The target is a flavin-nucleotide-binding protein from Halogranum.

Target sequence: MRHIDYTYTAGMGDDEIDERLRSHEMGVLSLRQGDDALGLPVAHYYDGEQLYLRLCERPGGSKSDAVAATAAASFVVTGGETNEESWSIVLRGPLVAVDDELSDAVLNEWFAPIRLFDEAVEDVVPTVYRMEIRNVGGRRSCGPLTA

Starting binder sequence: SLTFKAFLHDLDDDDDVVFSLSIDDDDEDEFLDDLLDKGVAVYELEGPNGKKYTVYIFLVEVDDDDDETYLFVVIAFNADGEVLAAALFRYTRS

A model of the two together, with the target as the first chain:
């Protein structure tokens, strides 16, 4: 049986948002595709100003089509392992492909390897996007103030 | 039990909430079997003040070496279709 619990969160300040985006390596990218949504785990790099996302596709994949169909994407980074320490950051904006060919050294420096399971090495083609950030906000759990 | 949590970031509203969606131990096998078959589960939930949310749970990957480990993506939308929350969850059956 399914249960929904509701509690309050508190807003994050800009310095904490910056620190957490810099210190974390991946999040969830949400795209609109036709009549439904697509959620993807994605490695990110944040340099304090620009947000970069590495999308990996198998040959013949359709993630680039989903990006092209999405007017404004959402990217969410989360952390914390308990209700009292949980937090999330949401960024919204369009994605623009990075035209420059990035070297393997840059890709490895910017993006952590996301090894979700025993994925085959080099079966995928990385494409780097930059988000033109239109909105950013972060929340953290307040804990139960009125349990 | 299998529990999904996400923070709802309603940037236009003063109220922010955390939801927690729990699958009872008795329902877990059916839930996982359905996700293995369909790839996604969708729930319509009503929160405080009568606001409605749509929650998608996507099965991203299953690693079944010694123990089955599932990787899920959860996305929550408000009634206007804006993403309020998303999270990645890892769950291992023992």
């Amino acid at each position: 049986m399914r249960h929904i619990d509701y509690t309050y969160t508190a807003g994050m300040g800009d310095d904490e948002i910056d620190e957490r985006l810099r210190s974390h390596e991946m999040g969830v990218l949400s795209l609109r595709q036709g009549d439904d949504a697509l959620g993807l785990p994605v490695a990110h790099y944040y340099d304090g100003e620009q947000l970069y996302l590495r999308l990996c596709e198998r040959p013949g994949g359709s993630k680039s089509d989903a990006v092209a169909a999405t007017a404004a994407a959402s990217f969410v980074v989360t952390g914390g392992e308990t209700n009292e320490e949980s937090w999330s950051i949401v960024l919204r904006g369009p994605l623009v492909a990075v035209d420059d060919e990035l070297s393997d050294a840059v890709l490895n420096e910017w993006f952590a390897p996301i090894r979700l399971f025993d994925e085959a090495v080099e079966d995928v083609v990385p494409t780097v996007y930059r988000m033109e950030i239109r909105n950013v906000g972060g929340r953290r759990s307040c804990g139960p103030l009125t349990a | 039990s299998l529990t999904f949590k996400a923070f709802l970031h309603d940037l236009d509203d003063d109220d922010d909430v955390v939801f927690s969606l729990s699958i009872d131990d008795d329902d877990e096998d059916e839930f996982l079997d359905d996700l293995l078959d369909k790839g996604v589960a969708v729930y319509e939930l009503e929160g405080p003040n009568g606001k409605k949310y749509t929650v998608y749970i996507f099965l991203v990957e299953v690693d079944d070496d010694d123990d089955e480990t599932y990787l899920f993506v959860v996305i929550a939308f408000n009634a206007d279709g804006e993403v309020l929350a998303a999270a990645l969850f890892r769950y291992t059956r023992s």

All structures and binding effects here are computed predictions, and none is an experimental finding.

Briefly, what does the binder mutation E61R do to binding? It has no appreciable predicted effect, so the starting design remains the running best. E61, on a binder strand, rests against the target's F117 near the like-charged E119. Arginine forms a salt bridge with the target's D118 but gives up the F117 contact, and the two changes may cancel.

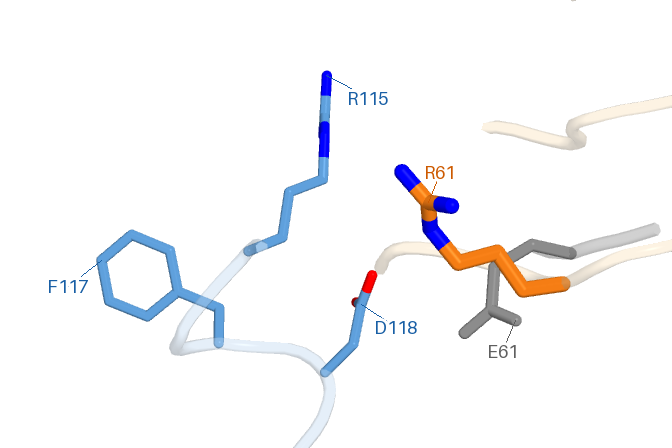
E61R beside the target's R115, F117 and D118, with the old side chain gray, the new one orange and target residues blue. In every panel, a dashed line is a polar contact in that particular model; a bond that most other predictions lack is treated as absent in the text.

Would F7L with V83R likely compromise the binder's hold? Yes, severely: the candidate has no reliable predicted pose. F7, on the binder's first strand, nestles among the target's T9, S86, W87, S88, R140 and S141, while V83, in a loop, touches the target's S30 and S74. Leucine may underfill the first site, or arginine may crowd the second.

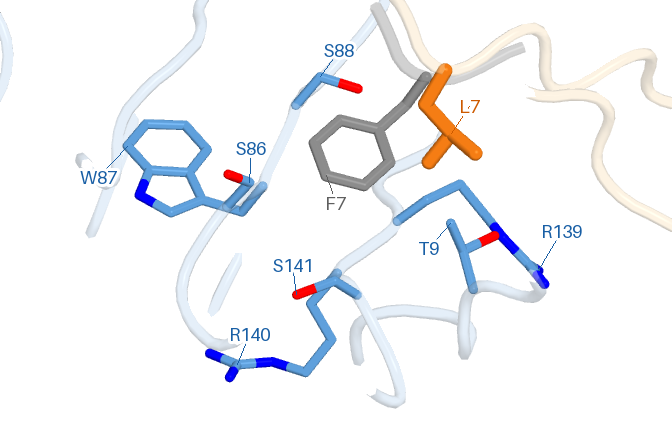
F7L overlaid on the earlier pose, near the target's W87, S88 and R140.

Is the interaction likely to be reinforced by K5N with F7T? No, it is likely undermined badly, and no convincing complex emerges. The binder's K5 had hydrogen-bonded to the target's N83. Shorter asparagine may not reach, and threonine offers little of phenylalanine's broad surface, but their effects cannot be separated.

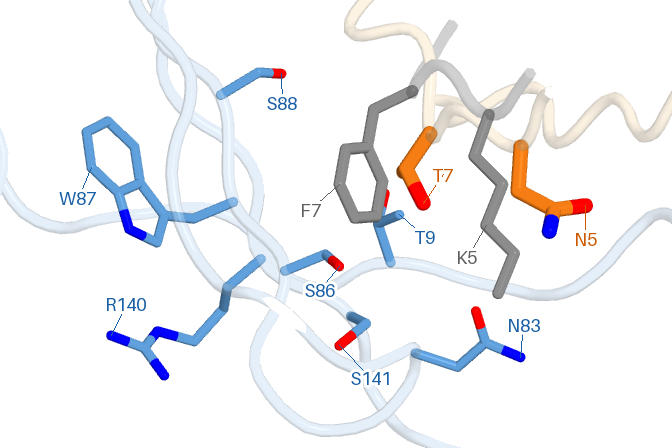
K5N and F7T overlaid on the earlier pose, near the target's N83, W87 and S88.

Is the S20F and A86E candidate worth pursuing? No, it is predicted to bind far worse, with no dependable pose. S20, on the binder's second strand, pairs backbone to backbone with the target's D5, and A86, on the last strand, sits against the target's V28 and V76. Burying a charge against those valines is plausibly costly, though the bulky phenylalanine may contribute.

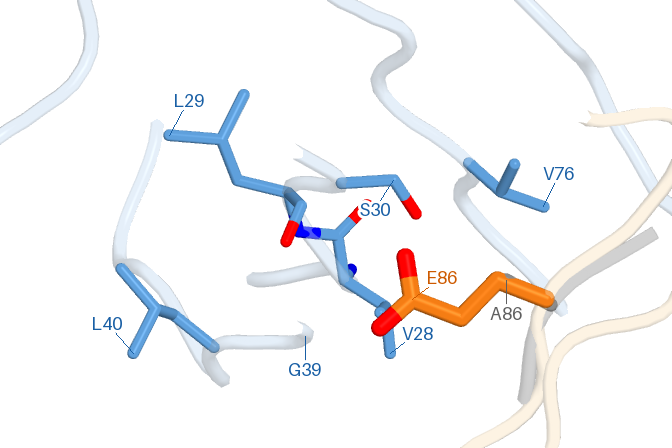
A86E overlaid on the earlier pose, near the target's V28, S30 and V76.

Is S22T with I75V an upgrade? Yes, a predicted upgrade, and both mutations enter the running best. Binder strand position 22 only grazes the target's N-terminus before and after. I75 had pressed on the target's S30, whereas valine just brushes V28, S30 and G39. The binder's F58 gains contact with the target's L38 and G39, while G81 loses a backbone hydrogen bond to the target's R32. A smaller side chain may let the sheet settle, but neither mutation can be credited alone.

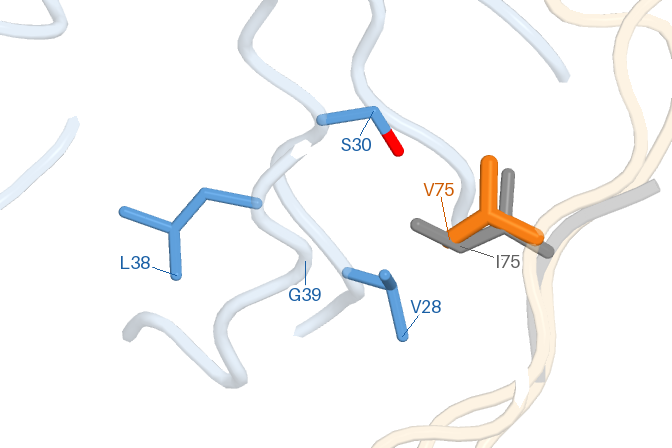
I75V near the target's V28, S30, L38 and G39.

What does F7D do to binding? It impairs it in the prediction, and the candidate is dropped. Aspartate hydrogen-bonds to the side chain and backbone of the target's S88, but the ring's other contacts vanish and the pose shifts. Polar bonds apparently cannot replace that broad packing.

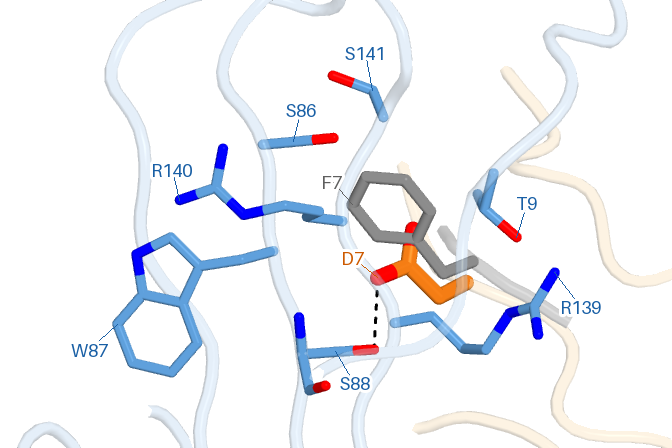
F7D near the target's S86, W87 and S88.

Would F58Y with A87G likely loosen the hold? Yes, it is predicted to weaken. F58, on a binder strand, lies across the target's A37, L38 and G39, and tyrosine trades that packing for a hydrogen bond to the A37 backbone. Position 87 hardly touches the target's V28 either way, but glycine tends to destabilize strands, so either mutation could be responsible.

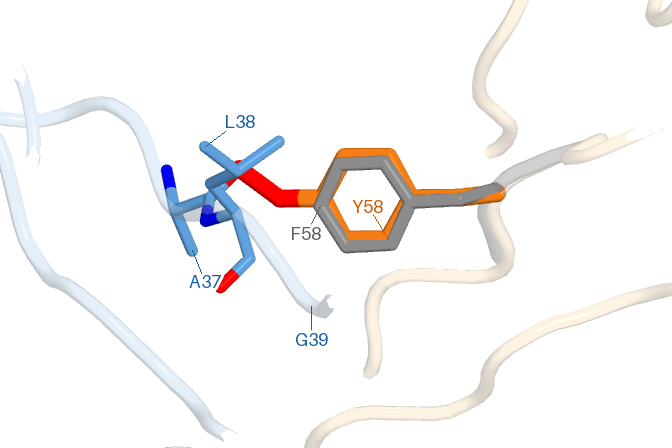
F58Y near the target's A37, L38 and G39.

Is the interaction likely to be reinforced by L84R with L88W? No, it is likely left as is, and neither is kept. On the binder's last strand, tryptophan turns a glancing contact with the target's V28 into real packing. Arginine, however, brings positive charge near the target's R92, where leucine made little contact, which may offset any gain.

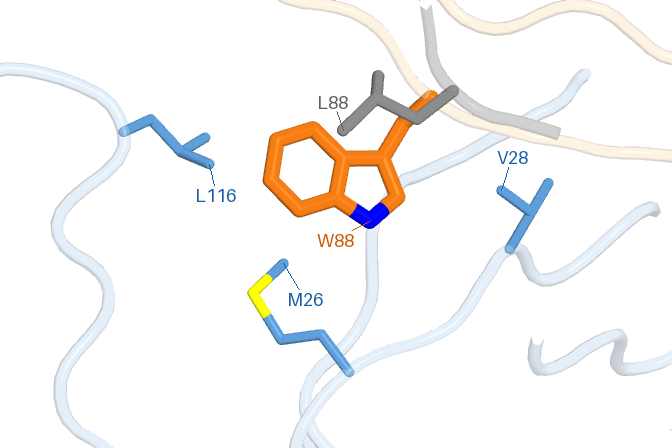
L88W near the target's M26, V28 and L116.

Is F31Y worth pursuing? Not for binding, which is predicted to stay about the same. Neither ring makes lasting contact with the target from this binder helix. Contacts come and go elsewhere, including a new salt bridge from the binder's D10 to the target's R92, without net benefit.

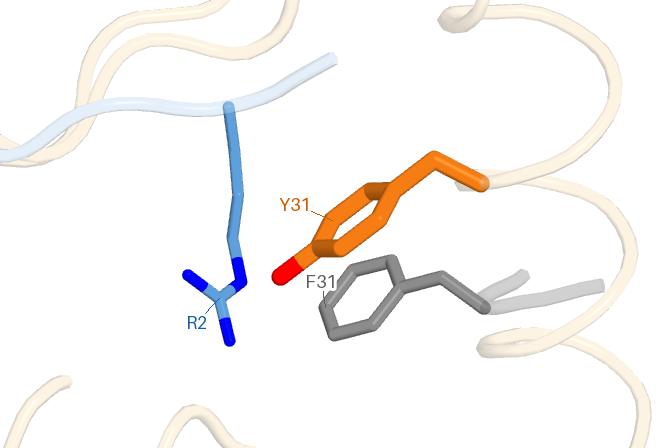
F31Y with the target's R2.

Is G81A an upgrade? No, it is a predicted downgrade. Both residues merely skim the target's R32, so the contacts do not explain it. This binder loop may need a backbone shape that glycine adopts more easily.

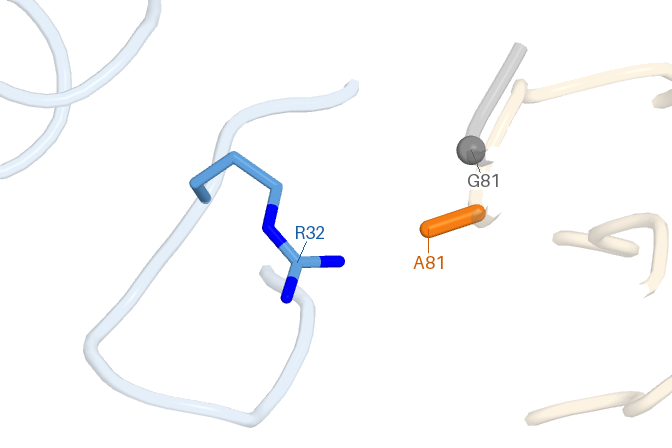
G81A beside the target's R32.

What do S20L and V73Q together do to binding? They sharply impair it in the prediction, leaving no credible pose. In the running best, S20 only lightly touches the target's H3, I4 and D5, while V73, on a binder strand, packs against the target's V28 and G39. A longer, polar glutamine in that nonpolar spot is the likelier cause, though it is not tested alone.

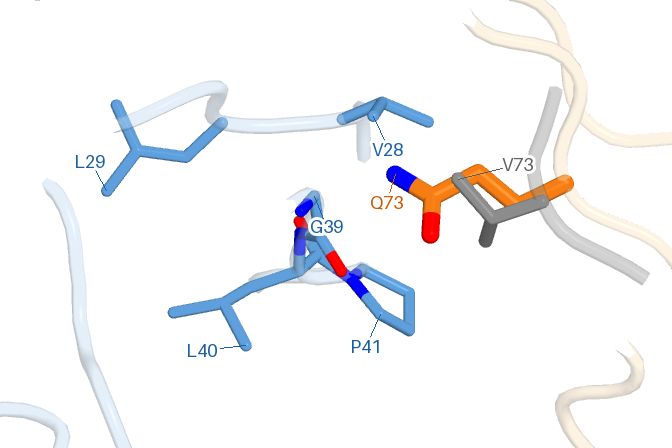
V73Q near the target's V28, G39 and P41.

Would F7W with V73I likely compromise the hold? Yes, the predicted loss is large. Tryptophan keeps much of F7's packing but loses the target's R140 and S141. Isoleucine extends beyond the target's V28 and G39 to L40 and P41, while the binder's V60 loses P41 and F58 loses G39. Extra bulk at either site may displace neighbors that already fit.

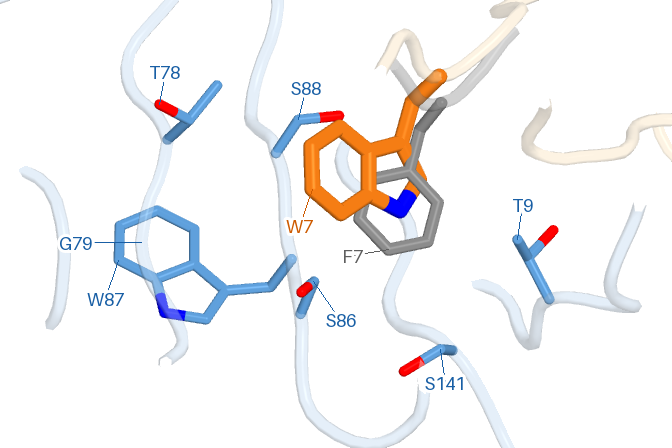
F7W near the target's T9, W87, S88 and S141.

Is the interaction likely to be reinforced by D16F? No, it likely stays much the same, and aspartate is retained. In its binder loop, D16 touches the target's Y8 and T9 and forms a salt bridge with R139. Phenylalanine lies against T9 and R139, so packing seems to stand in for charge pairing.

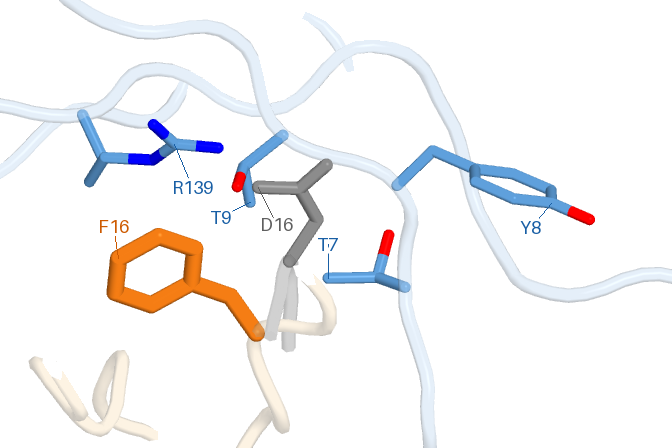
D16F near the target's Y8, T9 and R139.

Is T22L worth pursuing? Not for binding, as the prediction hardly moves. The binder's threonine grazes the target's M1 and H3, and leucine grazes only M1, probably too little contact for its hydrophobicity to matter.

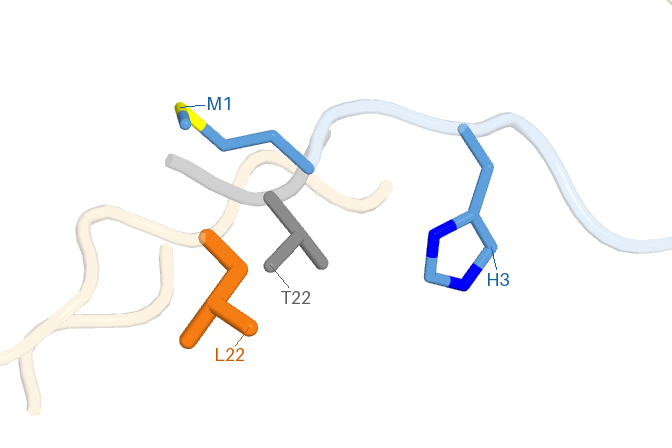
T22L near the target's M1 and H3.

Is S20I an upgrade? No, it is more of a predicted sidegrade and is not kept. Where serine made light contact, isoleucine packs against the target's H3 and pairs with its backbone, and the binder's D16 gains a hydrogen bond to the target's T9. Tolerance of a larger residue here suggests that A86E and V73Q drove the earlier losses, although phenylalanine and leucine could behave differently.

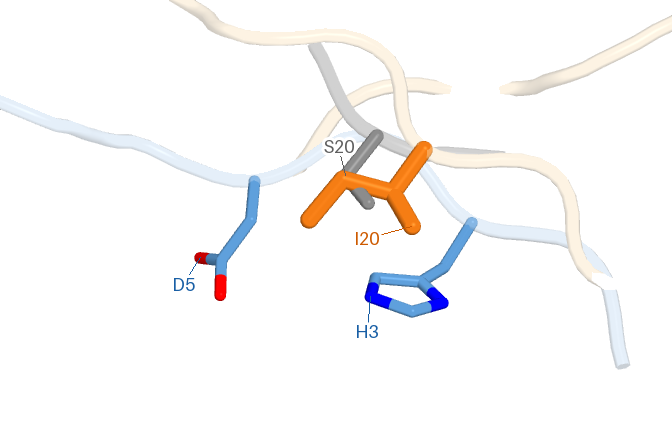
S20I near the target's H3 and D5.

What does L8V do to binding? Essentially nothing is predicted to change, so leucine stays. This binder loop residue scarcely reaches the target's R139, and valine makes no persistent contact, so there seems little to lose.

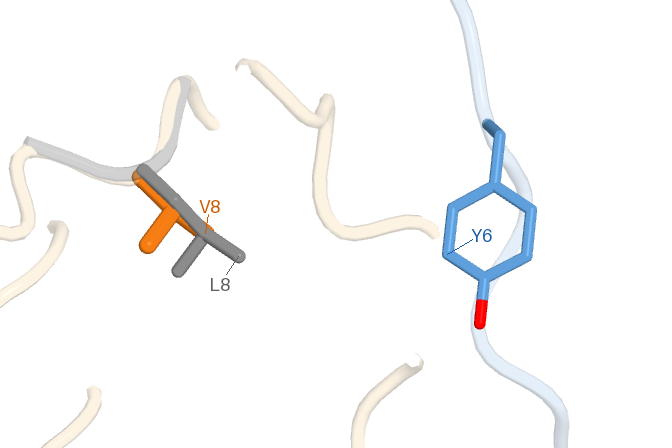
L8V with the target's Y6.

Would A86I likely compromise the hold? Yes, drastically, and no trustworthy pose is predicted. The binder's alanine fits against the target's V28 and V76, and isoleucine is just as nonpolar in character but much larger. Together with the A86E candidate, this points to a lack of room.

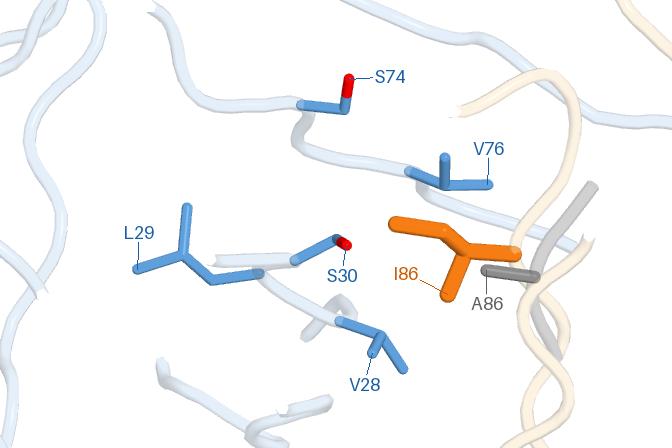
A86I near the target's V28, S30 and V76.

Is the interaction likely to be reinforced by L11W? Yes, the predicted gain is large, and this becomes the running best. Leucine in this binder loop only brushes the target's R92, and tryptophan makes no steady target contact. Elsewhere, the binder's D10 forms a salt bridge with the target's R92, D16 hydrogen-bonds to T9, and V18 packs against D5. Tryptophan may help organize the loop, but the first two contacts also appear separately in neutral candidates, so the gain is not fully explained.

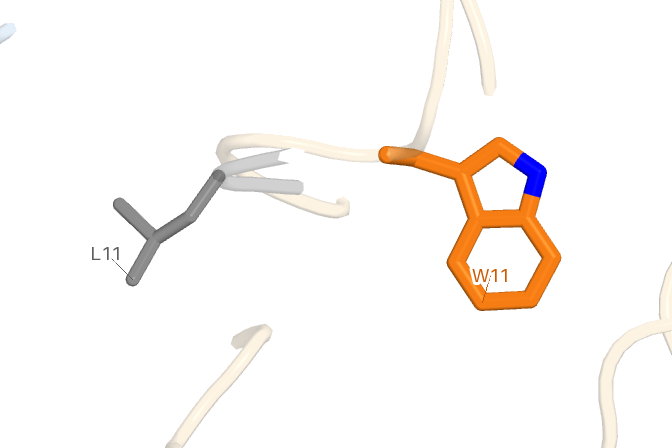
L11W, with the old binder overlaid on the new pose and no target residue near enough to draw.

The best design overall carries L11W, S22T and I75V, and its predicted binding is far better than the starting design's.

Final binder sequence: SLTFKAFLHDWDDDDDVVFSLTIDDDDEDEFLDDLLDKGVAVYELEGPNGKKYTVYIFLVEVDDDDDETYLFVVVAFNADGEVLAAALFRYTRS

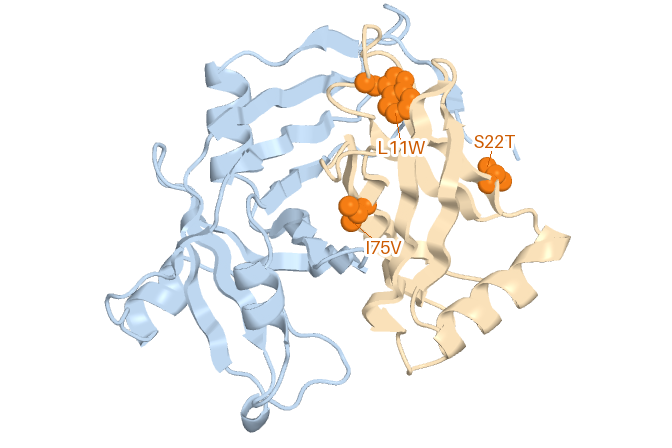
The whole final complex, with the target pale blue, the binder pale orange and the mutated side chains as orange spheres.

What, then, does this target want from a binder? The predictions favor a closely fitting sheet with small nonpolar residues at its center: A86 against the target's V28 and V76, and V73 against V28 and G39. Beside them, the binder's F58 covers the target's A37 to G39. Phenylalanine is favored at binder position 7, against the target's T9 and S86 to S88, since every candidate replacing it fares worse, though only aspartate is tested alone.

In the modelled complex, the binder's D16, V18 and S20 pair through their backbones with the target's T7, D5 and H3. Around the edge, the binder's H9 hydrogen-bonds to the target's S88, and the acidic D10 and D16 meet the target's R92 and R139. The predictions also favor tryptophan at binder position 11, glycine at 81, and T22 together with V75.

They disfavor bulk at binder position 86 and, less certainly, larger or polar residues at 73 and tyrosine at 58. The substitutions tried singly at 8, 16, 20, 22, 31 and 61 are tolerated without predicted gain, so a new salt bridge or an extra contact is not by itself a reason to expect tighter binding.